User: A serine on one helix of Replication factor A protein 3, from Microbotryomycetes, is cradled by the CDR1 loop of a designed nanobody. How does the surrounding interface respond to changes in the binder?

Target: MERPTPRVNSVGLSQMGAGKVVRVVGKVISLDGDYAVLELSDGGQVRVKLSRSANLADTYVEVIGKIDGEGSMSELSSCNMGASIDMPLLEKVTELWAQYPNIFPSENE

Starting nanobody: QVQLVESGGGLVQPGRSLRLSCAASGYNISFLNMAWYRQAPGKQRELVASITSSGSTDYADSVKGRFTISRDNGKNTVYLQMNSLKPEDTAVYYCNVNKSSYWGQGTQVTVSS

The predicted pose of the binder on its target:
Amino acid sequence: MERPTPRVNSVGLSQMGAGKVVRVVGKVISLDGDYAVLELSDGGQVRVKLSRSANLADTYVEVIGKIDGEGSMSELSSCNMGASIDMPLLEKVTELWAQYPNIFPSENE
Amino acid sequence: QVQLVESGGGLVQPGRSLRLSCAASGYNISFLNMAWYRQAPGKQRELVASITSSGSTDYADSVKGRFTISRDNGKNTVYLQMNSLKPEDTAVYYCNVNKSSYWGQGTQVTVSS
């Protein structure tokens, strides 16, 4: 059975190796053509190299991408998540995902 | 096993300097916000300095201009350079990740003549 893409916070990113594919939700704190910096639910930040097809426009976004190391990941896909997200609730879901990855489906938050 | 190990503390005279180190294992600190806190006997733990994963720094007013936080992601280590030490800087110093509830043993700094 193929496991869903894990949803992680910055601690999760820090403990995974380069090359792993992960899902993050964060607040866009800077956006510069090729790169975005996202603040994740635990307060840490990740620099995301955007693909040409990325169209980040909202305050909150979801990114599925590959960990590059050195504080960065490369975007494989992304979607806009609107102007507000309950980040404390998202942090709790992220913690549960890390404990119970085989229960949470890949399509939800 | 995620571990933060503080070192570099000691007994020094007022006006002298110390450099603290925080070595991380089990984390890649390039993704993390890091901070130094201190706790004097009978007092609450207080933030001393912080550095984001992107390199932005912030300092408590009591240490601004005297202390410098820095990071070396290649060595997976965070530093606190403490200059012009004063007796009120006496405390156990701890490093911390993302303002979490996880704390190591810390390193004692004692400033006394």

Advisor: All structures and shifts in binding here are computed predictions, not observations. That serine is Ser14, counting sequentially along each chain without antibody numbering. Beside its helix lie the target's strands, carrying Val37, Gln45 and Val46, and a loop from Asp68 to Gly71. Each mutant is built on and compared with the incumbent, the best design so far.

User: Binder Ser30 rests on target Glu70 and hydrogen-bonds to the Gly71 backbone. What does S30Y do?

Advisor: It is expected to hurt, and no reliable pose emerges. The ring may be too bulky beside this loop.

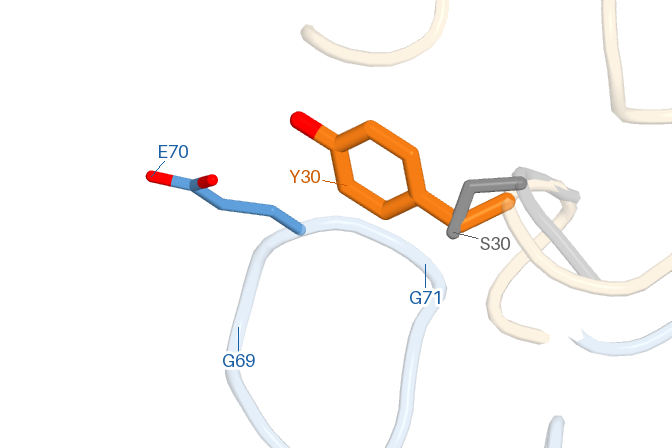
S30Y near target Gly69, Glu70 and Gly71, with the old side chain gray, the new one orange and target residues blue. These views use one predicted model apiece and draw its polar contacts as dashes; the text follows the consensus of the predictions, so the two can differ.

User: What about G26A, T52G and N98D? Binder Gly26 grazes target Ser14 and Gln15, Thr52 brushes target Gln45, and Asn98 hydrogen-bonds to target Ser10 and Asp42.

Advisor: Together they are expected to hurt badly, leaving the binder's placement uncertain. The new aspartate might repel target Asp42, though no change is isolated.

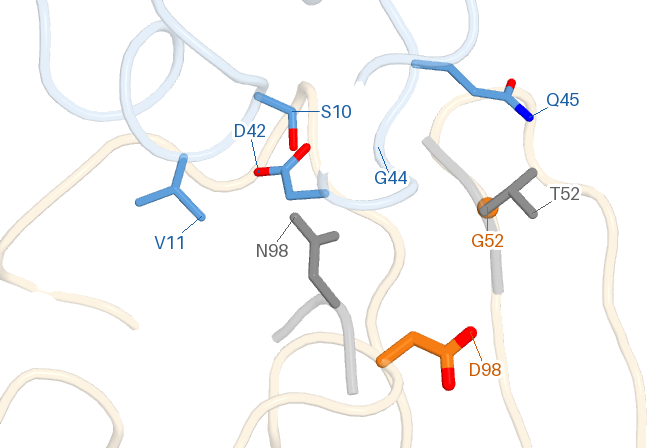
N98D and T52G laid onto the earlier pose, near target Ser10, Asp42 and Gln45.

User: And S30K, replacing the serine beside target Glu70 and Gly71?

Advisor: That is expected to hurt greatly. No dependable pose appears despite the neighbouring acid, so size may matter more here than charge.

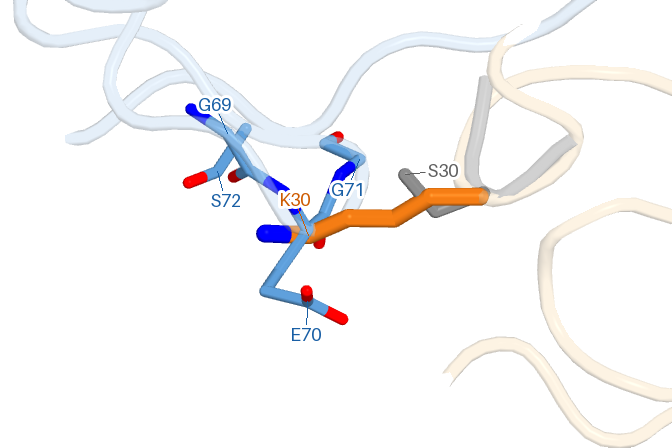
S30K laid onto the earlier pose, beside target Glu70 and Gly71.

User: Binder Asn28 lies against target Ser14, their backbones hydrogen-bonded. How does N28E fare?

Advisor: It is expected to make little difference, so asparagine stays. Glutamate keeps both interactions and adds a bond to the target's Glu70 backbone. A bond between backbones presumably tolerates either side chain.

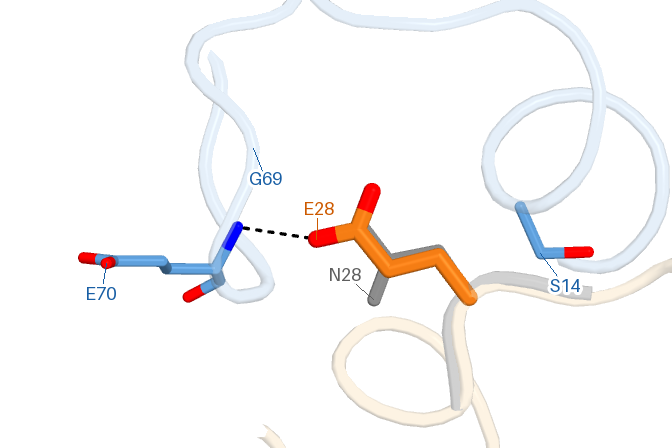
N28E with target Ser14, Gly69 and Glu70.

User: Binder Ser54 hydrogen-bonds to target Gln45. What happens with S54Q?

Advisor: This change is expected to help, and the mutant becomes the incumbent. Glutamine meets target Val37 and bonds to the Gly71 backbone, probably because it reaches farther than serine.

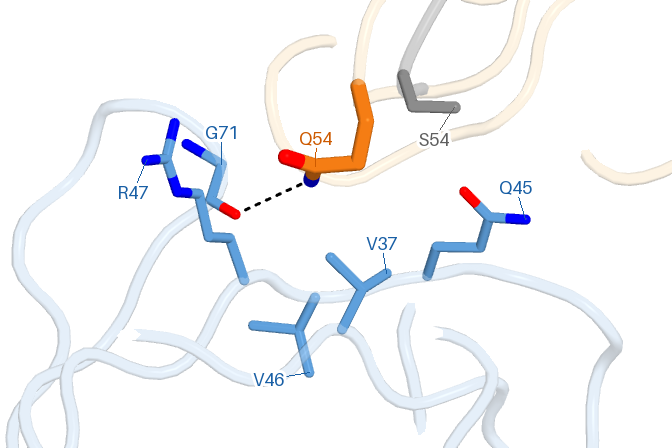
S54Q with target Val37, Gln45 and Gly71.

User: How about G26S with L32R? The glycine skims target Ser14 and Gln15, while the leucine nestles against Ser10, Val11 and Ser14.

Advisor: The pair is expected to hurt severely, with no trustworthy pose. Pressing a charge onto the helix where leucine fitted is a plausible cause, but G26S could contribute.

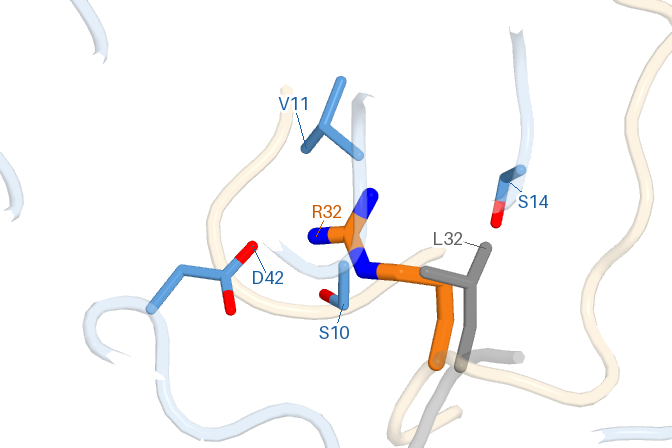
L32R with target Ser10, Val11, Ser14 and Asp42.

User: Suppose that glycine changes through G26R, alongside S53Y. Binder Ser53 hydrogen-bonds to the target's Gln45 backbone.

Advisor: This mutant is expected to hurt a great deal, and its position is unresolved. Tyrosine may not fit where a small hydroxyl meets the strand, although arginine's share is unknown.

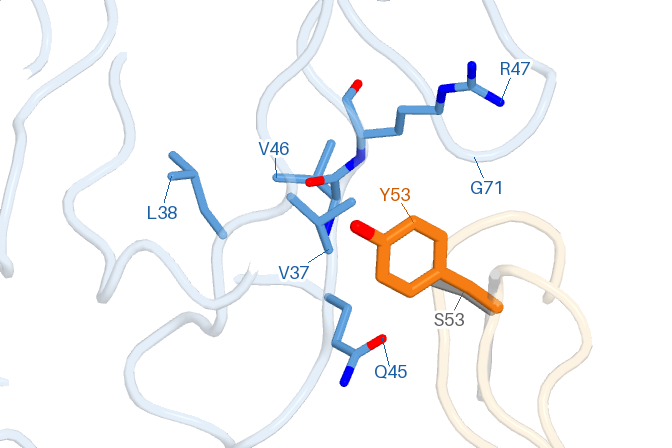
S53Y laid onto the earlier pose, near target Gln45, Val46 and Arg47.

User: What of T52S and Q54D? Binder Thr52 now leans on target Gln45, and Gln54 reaches target Val37 and Gly71.

Advisor: They are expected to hurt substantially. The serine has no lasting contact and the aspartate only brushes target Gln45, suggesting that the smaller side chains fall short of the strands.

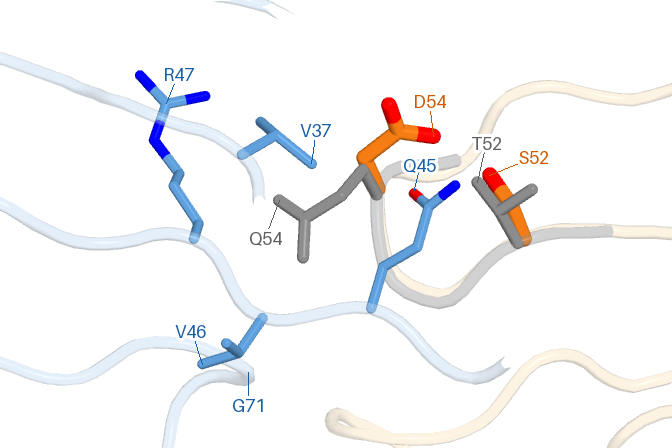
Q54D and T52S with target Val37, Gln45 and Gly71.

User: Binder Phe31 sits among target Leu13, Ser14, Val46, Ile67, Gly69, Gly71 and Ser72. What follows from F31N?

Advisor: It is expected to hurt badly, and the complex cannot be placed reliably. A small polar amide probably cannot fill this partly hydrophobic pocket.

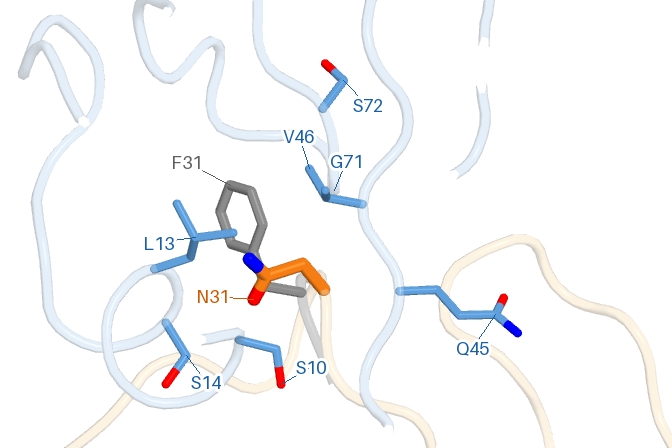
F31N laid onto the earlier pose, among target Leu13, Ser14 and Val46.

User: And F31Y, in the same pocket?

Advisor: Predicted binding is about level, so the incumbent stands. Tyrosine keeps the ring's contacts and bonds to the target backbone at Gly69 and Ser72, while binder Tyr27 gains contact with target Val11. The cost of taking a hydroxyl out of water may cancel these gains.

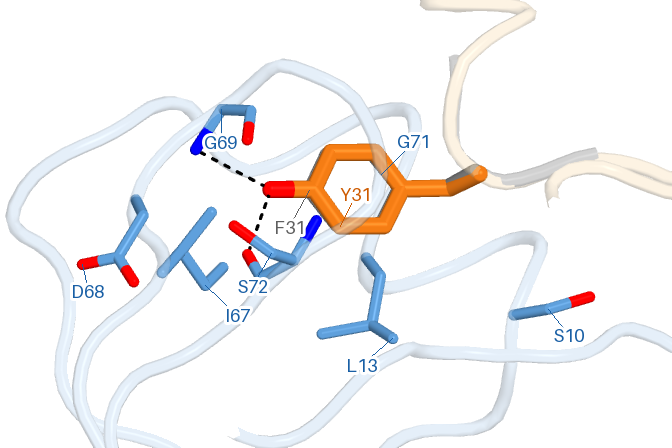
F31Y with target Leu13, Ile67, Gly69 and Ser72.

User: What if S30A accompanies F31Y? Phenylalanine occupies the pocket, and binder Ser30 currently touches target Glu70 and bonds to the Gly69 and Gly71 backbones.

Advisor: The combination is expected to help, and both changes carry forward. Alanine still touches target Glu70. Tyrosine now hydrogen-bonds along the target backbone from Asp68 to Ser72 and to the Asp68 side chain, though binder Gln54 loses its bond to target Gly71. Since F31Y alone is neutral, alanine may let the hydroxyl settle into the loop.

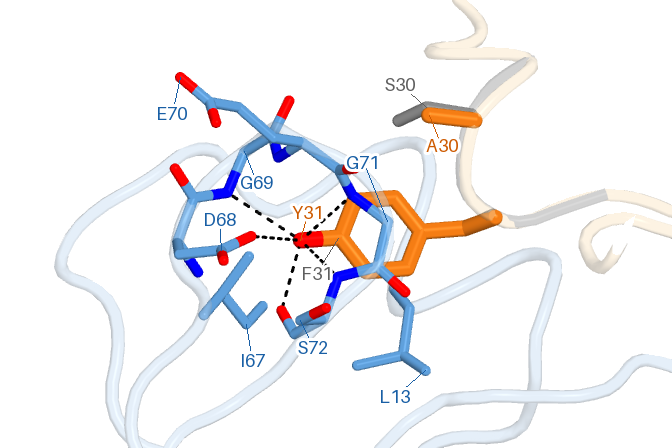
F31Y and S30A with target Leu13 and Ile67 through Ser72.

User: Binder Ser56 has no stable contact with the target. Does S56K matter?

Advisor: It is expected to be neutral and is not kept. Lysine finds no steady partner either, which likely explains the indifference.

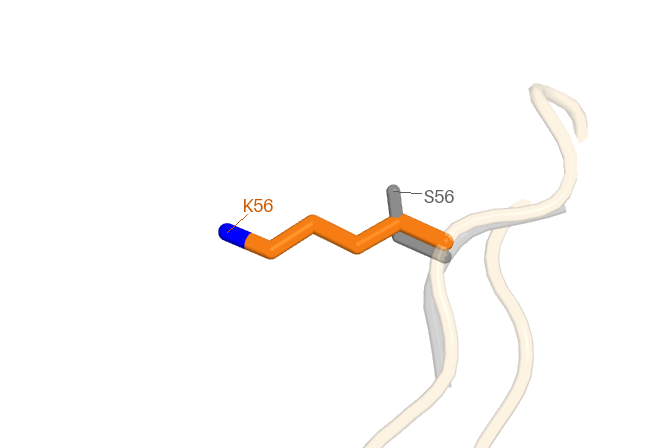
S56K, with no target residue near enough to draw.

User: Consider T52N, S53G and Q54Y. The threonine and glutamine lie against target Gln45, the glutamine also against Val37, and the serine bonds to the Gln45 backbone.

Advisor: This set is expected to hurt. Asparagine touches and bonds to target Gln45, and tyrosine lies on target Arg47 and bonds to its backbone, but glycine holds nothing. The new contacts apparently fail to repay those lost.

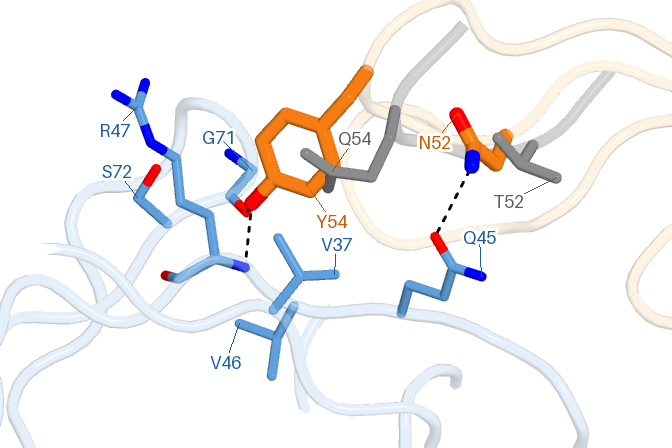
Q54Y and T52N with target Val37, Gln45 and Arg47.

User: What about A30D, L32F and Q54R? The old residues touch, respectively, the target's Glu70, its helix, and its Val37 and Gln45.

Advisor: They are expected to hurt heavily, yielding no credible pose. Aspartate could repel target Glu70, or phenylalanine could crowd the helix, but the three effects cannot be separated.

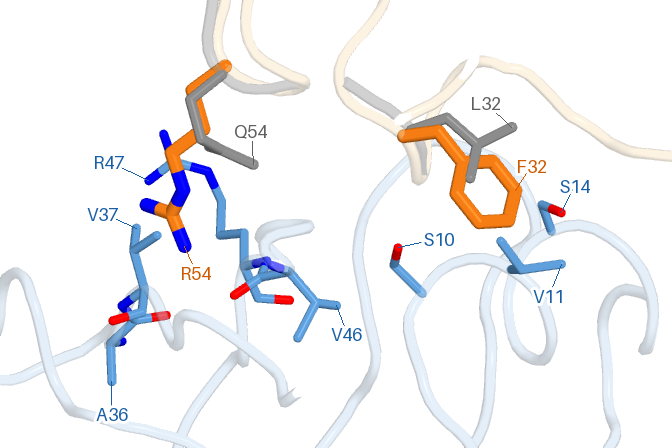
L32F and Q54R laid onto the earlier pose, near target Val11, Ser14, Val37 and Arg47.

User: Binder Ser101, in CDR3, lacks a steady target partner. What does S101R bring?

Advisor: No appreciable change is expected, and the incumbent remains. Arginine also stays unengaged, and a new contact between binder Tyr27 and target Ser14 seems to add little.

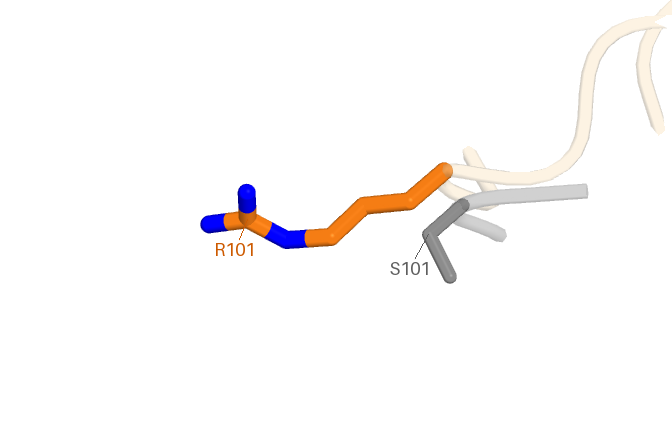
S101R, with no target residue close enough to show.

User: Binder Asn33 hydrogen-bonds to the target's Gly43 backbone. How does N33W do?

Advisor: Tryptophan is expected to hurt. It makes no persistent contact, so the compact amide probably suits this stretch of backbone better.

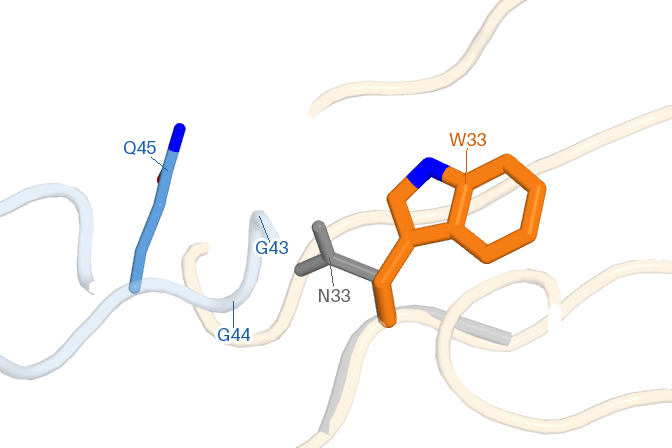
N33W with target Gly43, Gly44 and Gln45.

User: And Y31F, N33D and T52S together? The tyrosine bonds to the target loop, the asparagine to target Gly43, and the threonine rests on target Gln45.

Advisor: These are expected to hurt sharply. Phenylalanine fills the pocket without hydrogen bonds, aspartate and serine merely skim the strand, and binder Gln54 leaves target Val37. Several losses probably add up.

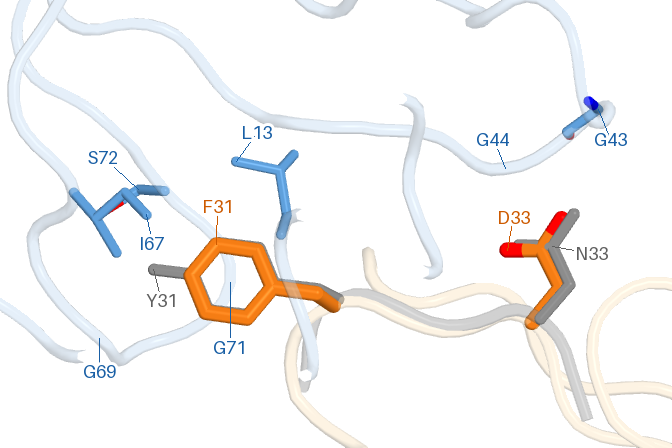
Y31F and N33D with target Leu13, Gly43, Gly69 and Ser72.

User: How about Y31F with Q54S, replacing the same tyrosine and the glutamine on target Val37 and Gln45?

Advisor: This pairing is expected to hurt greatly. The ring stays in the pocket without its loop bonds, and serine bonds to target Gln45, which binder Thr52 no longer rests on. Binder Ala30 is still present, so it appears insufficient alone.

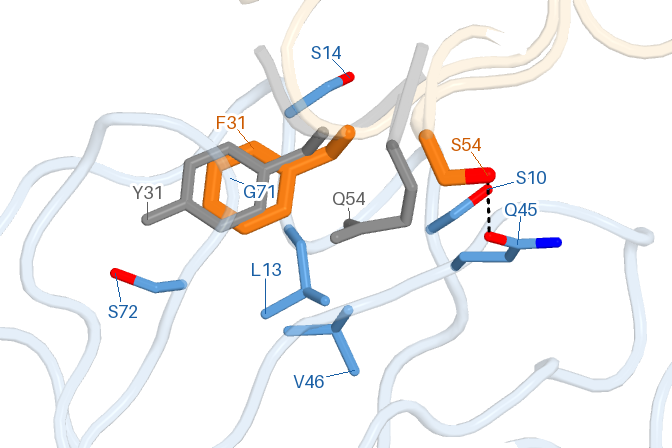
Y31F and Q54S with target Leu13, Gln45, Val46 and Gly71.

User: What of Y27L, S56K and S101R? Binder Tyr27 grazes target Val11, Ser14 and Gln15, and neither serine has a steady contact.

Advisor: The trio is expected to help and becomes the incumbent. Leucine settles against target Ser14 and Gln15, while lysine and arginine remain unengaged. Binder Tyr102 gains contact with target Val11, and binder Asn98 loses its bond to target Asp42. Leucine's closer fit is the likeliest reason, since the other changes are individually neutral, but a joint effect is possible.

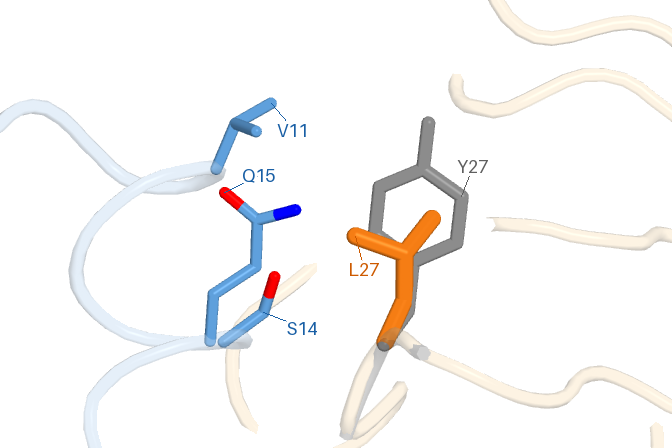
Y27L with target Val11, Ser14 and Gln15.

User: Which design comes out best overall?

Advisor: This incumbent, carrying Y27L, S30A, F31Y, S54Q, S56K and S101R. It is predicted to bind far better than the start, with a confidently modelled interface.

Final nanobody: QVQLVESGGGLVQPGRSLRLSCAASGLNIAYLNMAWYRQAPGKQRELVASITSQGKTDYADSVKGRFTISRDNGKNTVYLQMNSLKPEDTAVYYCNVNKSRYWGQGTQVTVSS

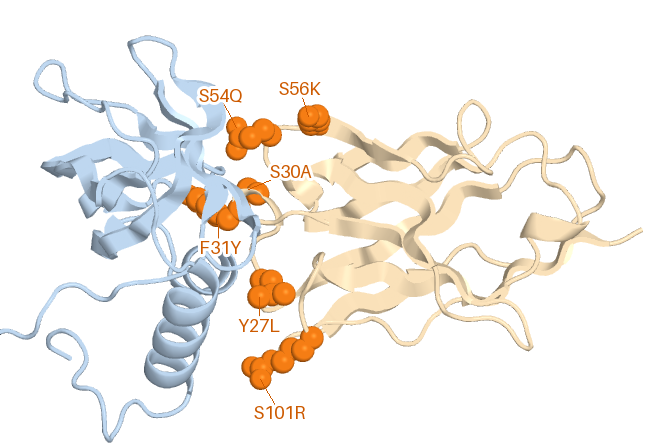
The whole final complex, with the target pale blue, the binder pale orange and side chains that differ from the start as orange spheres.

User: What does this target want from a binder?

Advisor: The predictions favor an interface led by CDR1. Binder position 31 needs an aromatic ring in the pocket lined by target Leu13, Val46 and Ile67, preferably tyrosine bonding to the loop, with a small alanine at 30. Binder leucines at 27 and 32 cover the helix, while position 28 meets target Ser14 through its backbone and accepts asparagine or glutamate.

Along the strands, they favor binder Asn33 and Ser53 for bonds to the target backbone, Thr52 against target Gln45, and Gln54 for its reach to target Val37. Binder positions 56 and 101 tolerate positive charge.

They argue against bulk at binder position 30, a small polar residue at 31 and tryptophan at 33. Arginine or phenylalanine at 32, replacing Ser53, and aspartate at 30, 33, 54 or 98 also look risky, though that evidence comes only from combined changes.